# Designing a minibinder for a Nakamurella SigE family sigma factor

The target is a SigE family sigma factor from Nakamurella, a type of protein that directs bacterial RNA polymerase to promoters. Its binding site is a helical surface where hydrophobic side chains lie among polar and charged ones.

Target sequence, possibly a single domain: MEFEVFVQREIAGLTRFAGVLTGDRQLAHDVLADALIAAHARWSRIATLDHPLAYVRRMVTTTFLADRRKVTRRRTDPTDDPTMLDQAVPDPSETVQRRDETSRLLALLPDRQRAALVLRYYLDLPDPAIADVLGCAPATVRSHISQALAALRAGSERRLS

Starting minibinder, 69 residues: SEKERLEKKAEDLKEDIQENKEFLKYIEKKAEEAGDSSGSYGLLIKILKLYIKDVKKDLKETMEEIEKL

This is the structural model for those sequences.
Amino acid sequence: MEFEVFVQREIAGLTRFAGVLTGDRQLAHDVLADALIAAHARWSRIATLDHPLAYVRRMVTTTFLADRRKVTRRRTDPTDDPTMLDQAVPDPSETVQRRDETSRLLALLPDRQRAALVLRYYLDLPDPAIADVLGCAPATVRSHISQALAALRAGSERRLS
Amino acid sequence: SEKERLEKKAEDLKEDIQENKEFLKYIEKKAEEAGDSSGSYGLLIKILKLYIKDVKKDLKETMEEIEKL
């Protein structure tokens, strides 16, 4: 299967996956672009795998987690850049956040908790597979998912009540 | 109902178009700023444009089906 055909087939799902995984649309674009460029460079090998889509999703996830490590290490101060706040909040009347009470709740989770939850419920992966993607023990995956679900339940109850 | 199903499909297609237009603009901007010596940005731009065109066609057909109900 040619790379162009693969991307045409899968881009809708990959875009949604990157969005829910990263919790930030611009970061999702960065991560997805980098992952697709890396996948293109290796496509002759990836195309021979039993599950090329699963491999590309892993690339998106590991790219995201590696990028978050770099951002964390480069910041010596917490997020106090007033330029980022000014740029990150465009005119609210023109920025329509329509879907996504669920997406907003997900964006509030720590990165690894959100990744574990997305891999479990968006991709239906079992704990050992999630552990392999995240580079942690399966017990850690269960802890991440339990904490993520508790946080979502608490956030949902406040909004409904 | 079938009308409600088709209306949901049309809404999903509109969101898909919008999301991928934003990704396309992002890729176009990166290609201008960073250059595209490997051709990877150019390839992604071509693929995204074809994809968006296909989804717009699907949306048009879906809207025509809704109108017939």
């Amino acid at each position: 299967m040619e790379f162009e055909v693969f991307v045409q087939r899968e881009i809708a799902g990959l875009t949604r996956f990157a969005g829910v995984l990263t919790g930030d649309r611009q970061l999702a674009h960065d991560v997805l672009a980098d992952a697709l460029i890396a996948a293109h460079a290796r496509w002759s090998r990836i195309a021979t795998l039993d599950h090329p889509l699963a491999y590309v999703r892993r690339m998106v996830t590991t790219t995201f987690l590696a990028d978050r490590r770099k951002v964390t290490r480069r910041r010596t101060d917490p997020t106090d850049d007033p330029t980022m706040l000014d740029q990150a909040v465009p005119d609210p009347s023109e920025t329509v956040q329509r879907r996504d009470e669920t997406s907003r709740l997900l964006a509030l989770l720590p990165d690894r908790q959100r990744a574990a939850l997305v891999l479990r419920y968006y991709l239906d992966l079992p704990d050992p597979a999630i552990a392999d993607v995240l580079g942690c023990a399966p017990a850690t995956v269960r802890s991440h998912i339990s904490q993520a679900l508790a946080a979502l339940r608490a956030g949902s109850e406040r909004r409904l009540s | 109902s079938e009308k409600e199903r088709l209306e949901k499909k049309a809404e999903d297609l509109k969101e898909d178009i919008q999301e991928n237009k934003e990704f396309l603009k992002y890729i176009e901007k990166k290609a201008e700023e960073a250059g595209d010596s490997s051709g990877s940005y150019g390839l992604l731009i071509k693929i995204l444009k074809l994809y968006i065109k296909d989804v717009k066609k699907d949306l048009k057909e879906t809207m025509e089906e809704i109108e017939k109900l």

The binder presents two helices. On the first, Phe23 rests against the target's Ile11, His29, Leu32, Ala33 and Leu36. On the second, Leu43, Leu44 and Ile47 gather around the target's Phe3.

All structures and outcomes here are computed predictions, and none has been measured. Each round compares one mutation with the reference, meaning the best design so far.

## Round 1: E15D

What happens when the binder's Glu15, on helix 1, shortens to aspartate? Predicted binding is about the same, and the reference stays. Glu15 forms a salt bridge with the target's Arg99, whereas Asp15 has no lasting contact, which suggests the bridge contributes little.

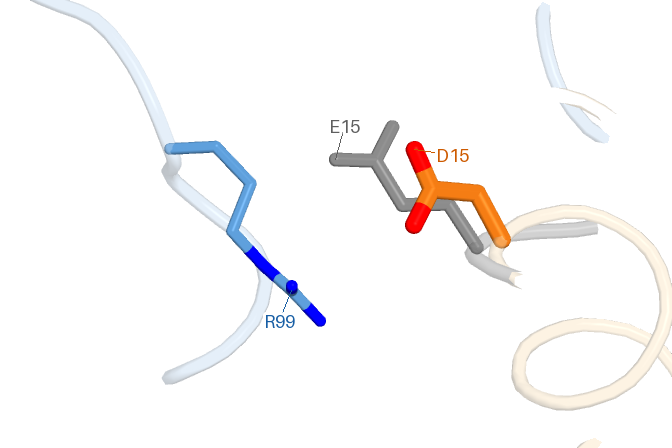
E15D beside the target's Arg99, with the old side chain gray, the new one orange and target residues blue. Throughout, dashed lines are the polar contacts of just the one model drawn; some don't hold up in repeat predictions, and the text doesn't count them.

## Round 2: E15L

And if leucine removes that charge altogether? The mutation is predicted to be harmless but no improvement, so Glu15 remains. Leucine also lets go of the target's Arg99, a second sign that this pairing is dispensable.

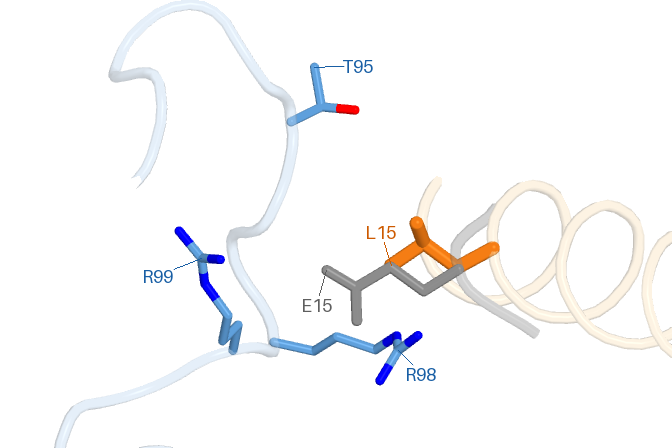
E15L with the target's Thr95, Arg98 and Arg99.

## Round 3: Y51M

How does methionine compare with the binder's Tyr51, on helix 2? It comes out behind in the prediction and is dropped. Tyrosine leans on the target's Ile11, while the variant cannot be placed reliably on the target. A flexible chain may be a poor substitute for a broad, rigid ring.

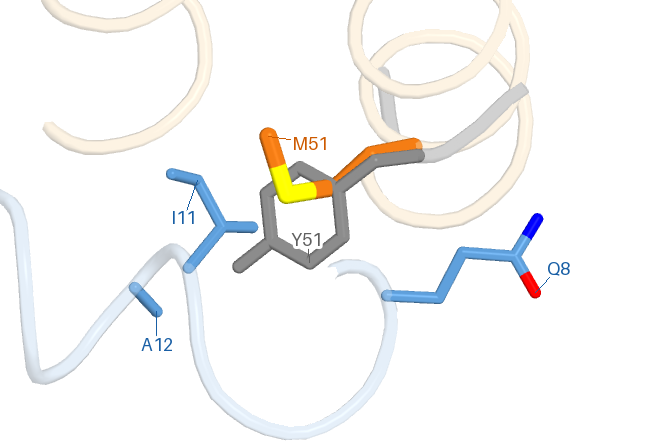
Y51M laid onto the earlier design's pose, with the target's Gln8, Ile11 and Ala12.

## Round 4: D12Q

What does glutamine do in place of the binder's Asp12, on helix 1? Predicted affinity increases, and D12Q joins the reference. Asp12 has no stable partner, and Gln12 only grazes the target's Arg16, so the contacts do not explain the gain.

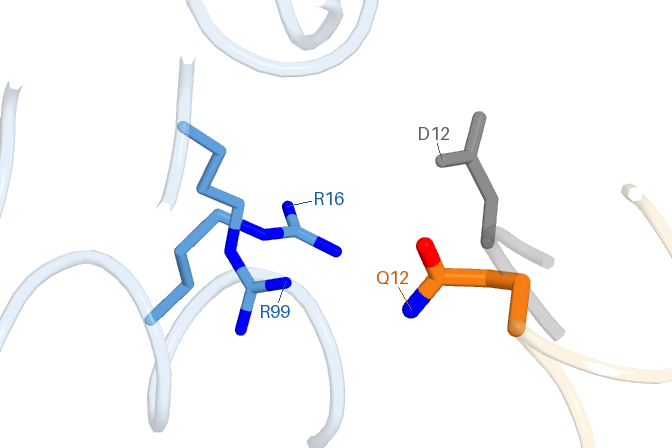
D12Q with the target's Arg16 and Arg99.

## Round 5: F23L

Can leucine stand in for the binder's Phe23? The mutation is predicted to weaken binding and is set aside. The ring spans the target's Ile11, His29, Leu32, Ala33 and Leu36, but with leucine the binder's placement becomes uncertain. In this design, the smaller side chain may cover too little of that patch.

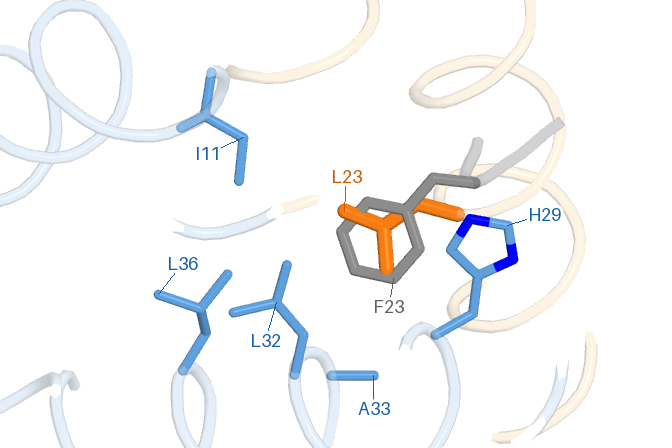
F23L among the target's Ile11, His29, Leu32, Ala33 and Leu36.

## Round 6: N20H

How does histidine fare in place of the binder's Asn20, on helix 1? It comes out ahead in the prediction and is carried forward. In the reference, Asn20 merely brushes the target's Ile11 and Thr15. His20 both lies against Thr15 and hydrogen-bonds to it. A polar ring plausibly suits threonine, which offers a methyl group as well as a hydroxyl.

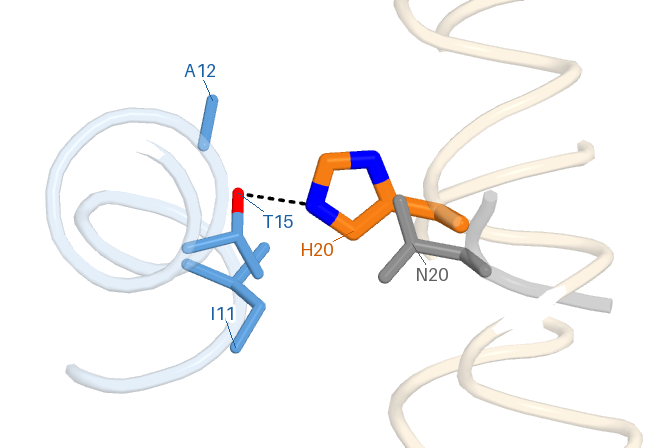
N20H with the target's Ile11, Ala12 and Thr15.

## Round 7: Y51L

What about leucine at binder position 51? Predicted affinity decreases sharply, so Tyr51 stays. The tyrosine now covers the target's Ile11 and Ala12, and the variant finds no dependable binding arrangement. Taken with methionine, this suggests that hydrophobicity alone is not enough here.

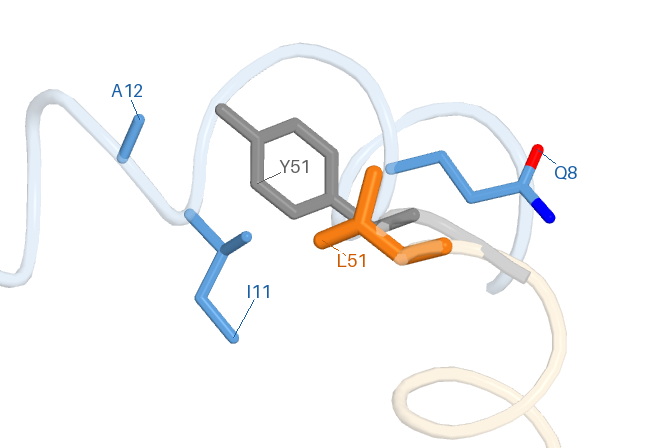
Y51L with the target's Gln8, Ile11 and Ala12.

## Round 8: E22V

Does it matter if the binder's Glu22, on helix 1, becomes valine? The prediction hardly moves, and the reference is unchanged. A salt bridge to the target's Arg25 gives way to packing against its His29, perhaps an even trade.

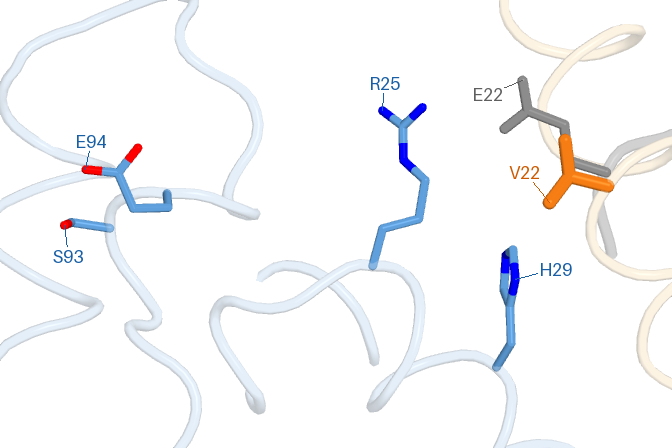
E22V with the target's Arg25, His29, Ser93 and Glu94.

## Round 9: Y26V

What follows when valine replaces the binder's Tyr26, one turn along? The mutation is predicted to strengthen binding greatly, and it enters the reference. Tyr26 touches the target's His29 and Asp30 and hydrogen-bonds to the latter, while Val26 keeps only His29.

Nearby, the binder's Lys30 settles against the target's Asp30 and Ala33, and the binder's Ile27 loses its contact with Ala33. Removing the bulky ring may give the lysine room to reach an acidic patch.

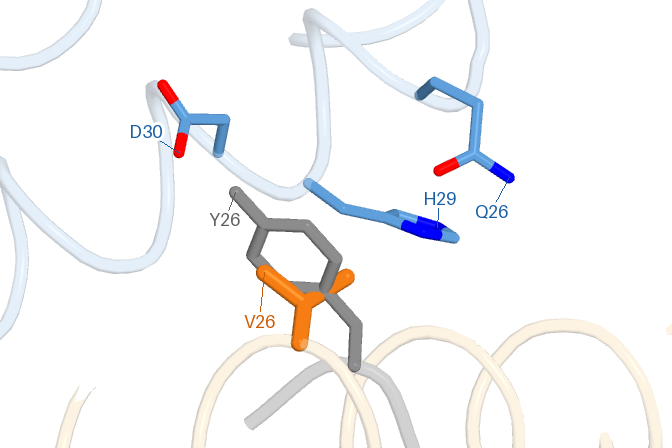
Y26V with the target's Gln26, His29 and Asp30.

## Round 10: K30N

How does the design respond to asparagine at the binder's Lys30, on helix 1? It scores far below the reference, and lysine is kept. Besides touching the target's Ala33, Lys30 forms salt bridges with Asp30 and Asp34. The variant binds differently in the model, with Asn30 hydrogen-bonding to the backbone of the target's Tyr121 and Tyr122. The long, positive side chain probably helps hold the binder at its site.

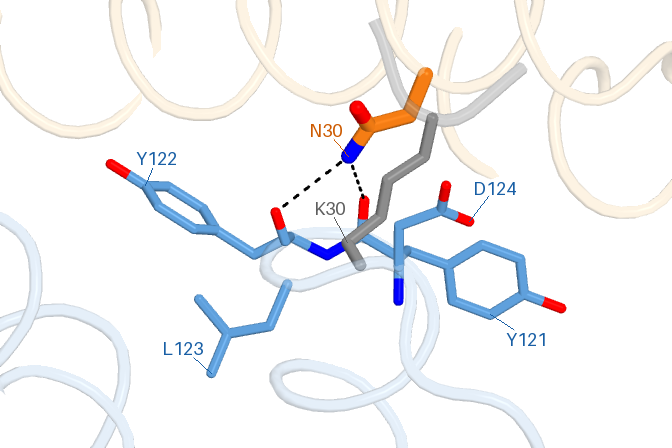
K30N with the old binder laid onto the new pose, beside the target's Tyr121, Tyr122, Leu123 and Asp124.

## Round 11: I47V

What is the effect of trimming the binder's Ile47, on helix 2, to valine? The two come out about level, so isoleucine stays. Valine retains the target's Glu4, Val7 and Gln8 but no longer reaches Phe3, a contact this position can apparently spare.

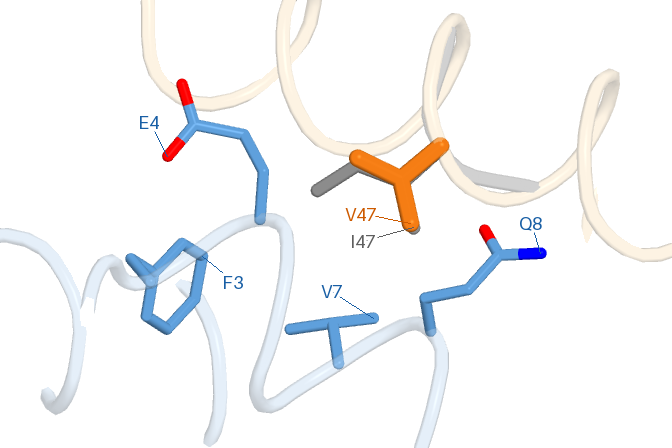
I47V with the target's Phe3, Glu4, Val7 and Gln8.

## Round 12: F23L

How does leucine at binder position 23 fare in the present reference? This time it is predicted to be harmless, though Phe23 is retained. Leucine keeps the target's Ile11 and His29 and gives up Thr15, Leu32 and Ala33. The binder's Glu19 and Ile27 pick up Thr15 and Ala33 respectively, while its Asp54 loses a hydrogen bond to the target's Gln8.

Since round 5 the reference has acquired N20H and Y26V. Together they may steady the interface enough to tolerate a smaller side chain.

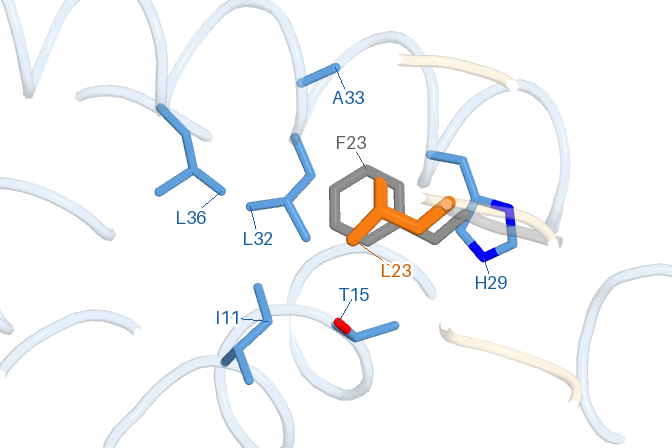
F23L with the target's Ile11, Thr15, His29, Leu32, Ala33 and Leu36.

## Round 13: L48F

What if the binder's Leu48, on helix 2, grows to phenylalanine? The variant falls far behind in the prediction and is discarded. Leu48 only skims the target's Ile11, whereas Phe48 presses on Ile11 and Leu36. Meanwhile, the binder's Phe23 loses the target's Ile11 and Thr15, so the two rings may be competing for space.

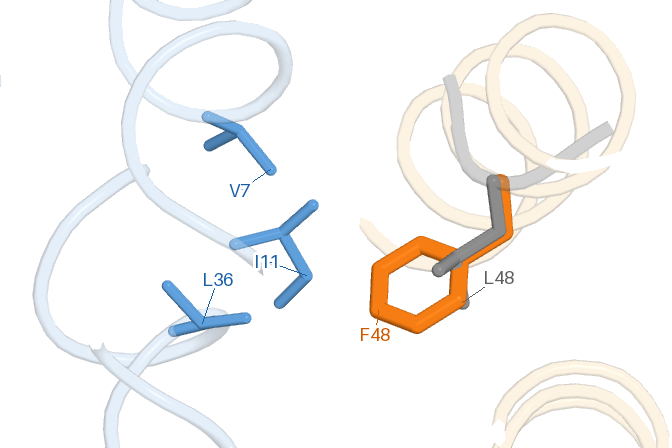
L48F with the target's Val7, Ile11 and Leu36.

## Round 14: F23H

Can histidine take the place of the binder's Phe23? The mutation is predicted to be very harmful and is not kept. Phenylalanine contacts the target's Ile11, Thr15, His29, Leu32 and Ala33, while the variant has no well-defined placement. This largely nonpolar patch probably disfavors a polar ring, even in a design that accepts leucine.

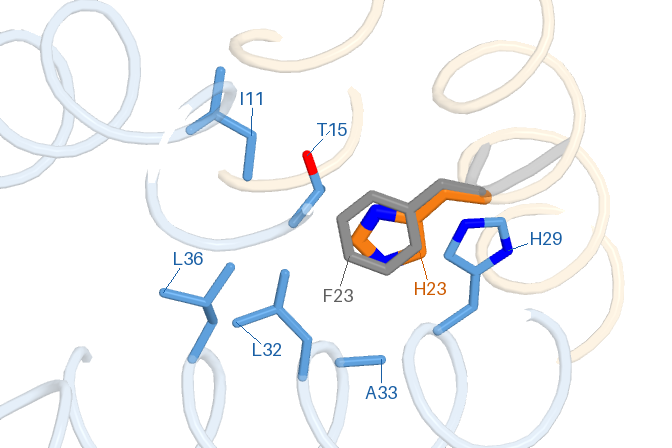
F23H laid onto the earlier design's pose, with the target's Ile11, Thr15, His29, Leu32, Ala33 and Leu36.

## Round 15: D54E

Does lengthening the binder's Asp54, on helix 2, to glutamate change anything? Predicted affinity holds roughly steady, and Asp54 stays. Both carboxylates hydrogen-bond to the target's Gln8, so either length seems to serve.

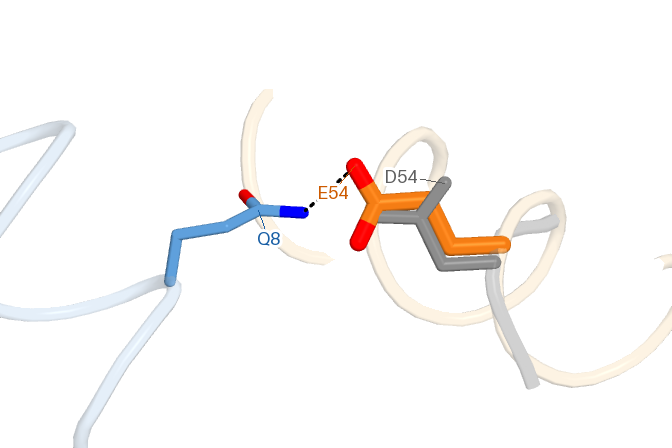
D54E beside the target's Gln8.

## Round 16: L44W

How does tryptophan do in place of the binder's Leu44, on helix 2? It scores far below the reference, which keeps leucine. Leu44 nestles against the target's Phe3, Leu36 and Ile37, but no convincing complex emerges with tryptophan. Its double ring is probably too large for the space.

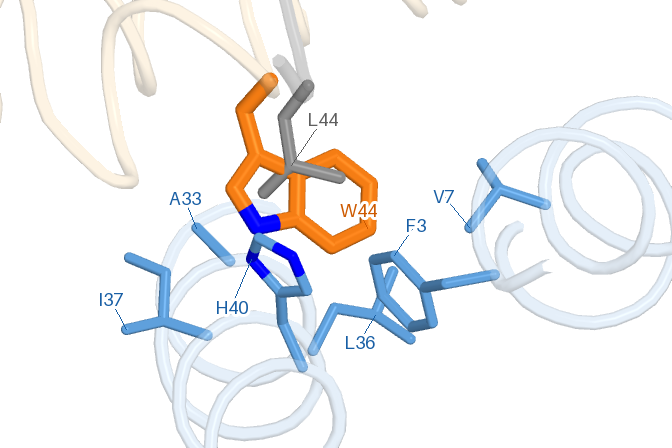
W44 and the leucine it replaces in L44W, with the target's Phe3, Val7, Ala33, Leu36, Ile37 and His40.

## Round 17: E19L

What comes of turning the binder's Glu19, on helix 1, into leucine? Binding is predicted to weaken greatly, so glutamate remains. Glu19 lies against the target's Arg25 and hydrogen-bonds to His29. Leu19 touches Thr15, Arg25 and His29, with a backbone hydrogen bond to His29.

Elsewhere, the binder's Val26 gains the target's Asp30, but its Phe23 loses Thr15 and its Asp54 loses the bond to Gln8. These losses, along with the missing negative charge beside Arg25, may outweigh the added packing.

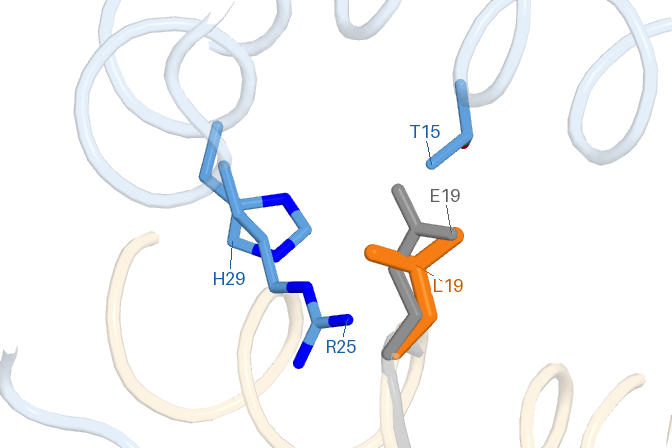
E19L with the old binder laid onto the new pose, beside the target's Thr15, Arg25 and His29.

## The final design: D12Q+N20H+Y26V

The best design carries D12Q+N20H+Y26V. It comes out far ahead of the start in the prediction, and its interface is modelled with confidence.

Final sequence: SEKERLEKKAEQLKEDIQEHKEFLKVIEKKAEEAGDSSGSYGLLIKILKLYIKDVKKDLKETMEEIEKL

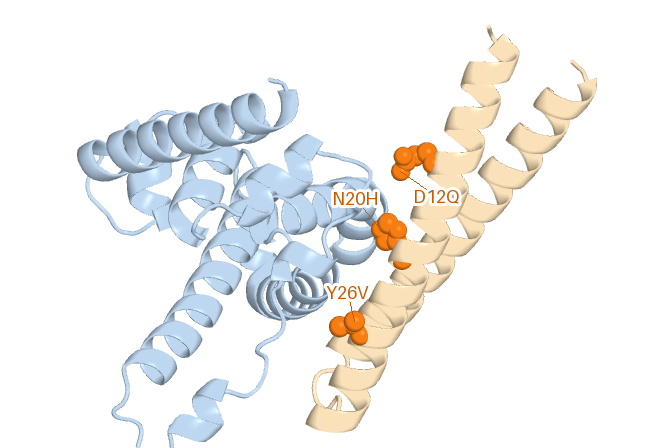
The whole final complex, with the target pale blue, the binder pale orange and the side chains changed by D12Q+N20H+Y26V as orange spheres.

## What this target wants from a binder

The predictions favor a closely fitted hydrophobic center. Binder position 23 needs a nonpolar side chain for the patch around the target's Ile11 and Leu32, with phenylalanine more dependable than leucine. On helix 2, leucine suits positions 44 and 48, isoleucine or valine suits 47, and tyrosine at 51 covers the target's Ile11 and Ala12.

Around that center, they favor matched polar groups: Glu19 by the target's Arg25 and His29, His20 on its Thr15, and Lys30 against its Asp30 and Asp34, with a compact valine nearby at 26. Glutamine is preferred to aspartate at 12 for no clear reason, while positions 15, 22 and 54 tolerate the substitutions tried.

The predictions argue against large rings at binder positions 44 and 48, a polar ring at 23, aliphatic replacements for Tyr51, and removing the charge at 19 or 30. Extra packing at one position can be a poor bargain when it displaces contacts at another.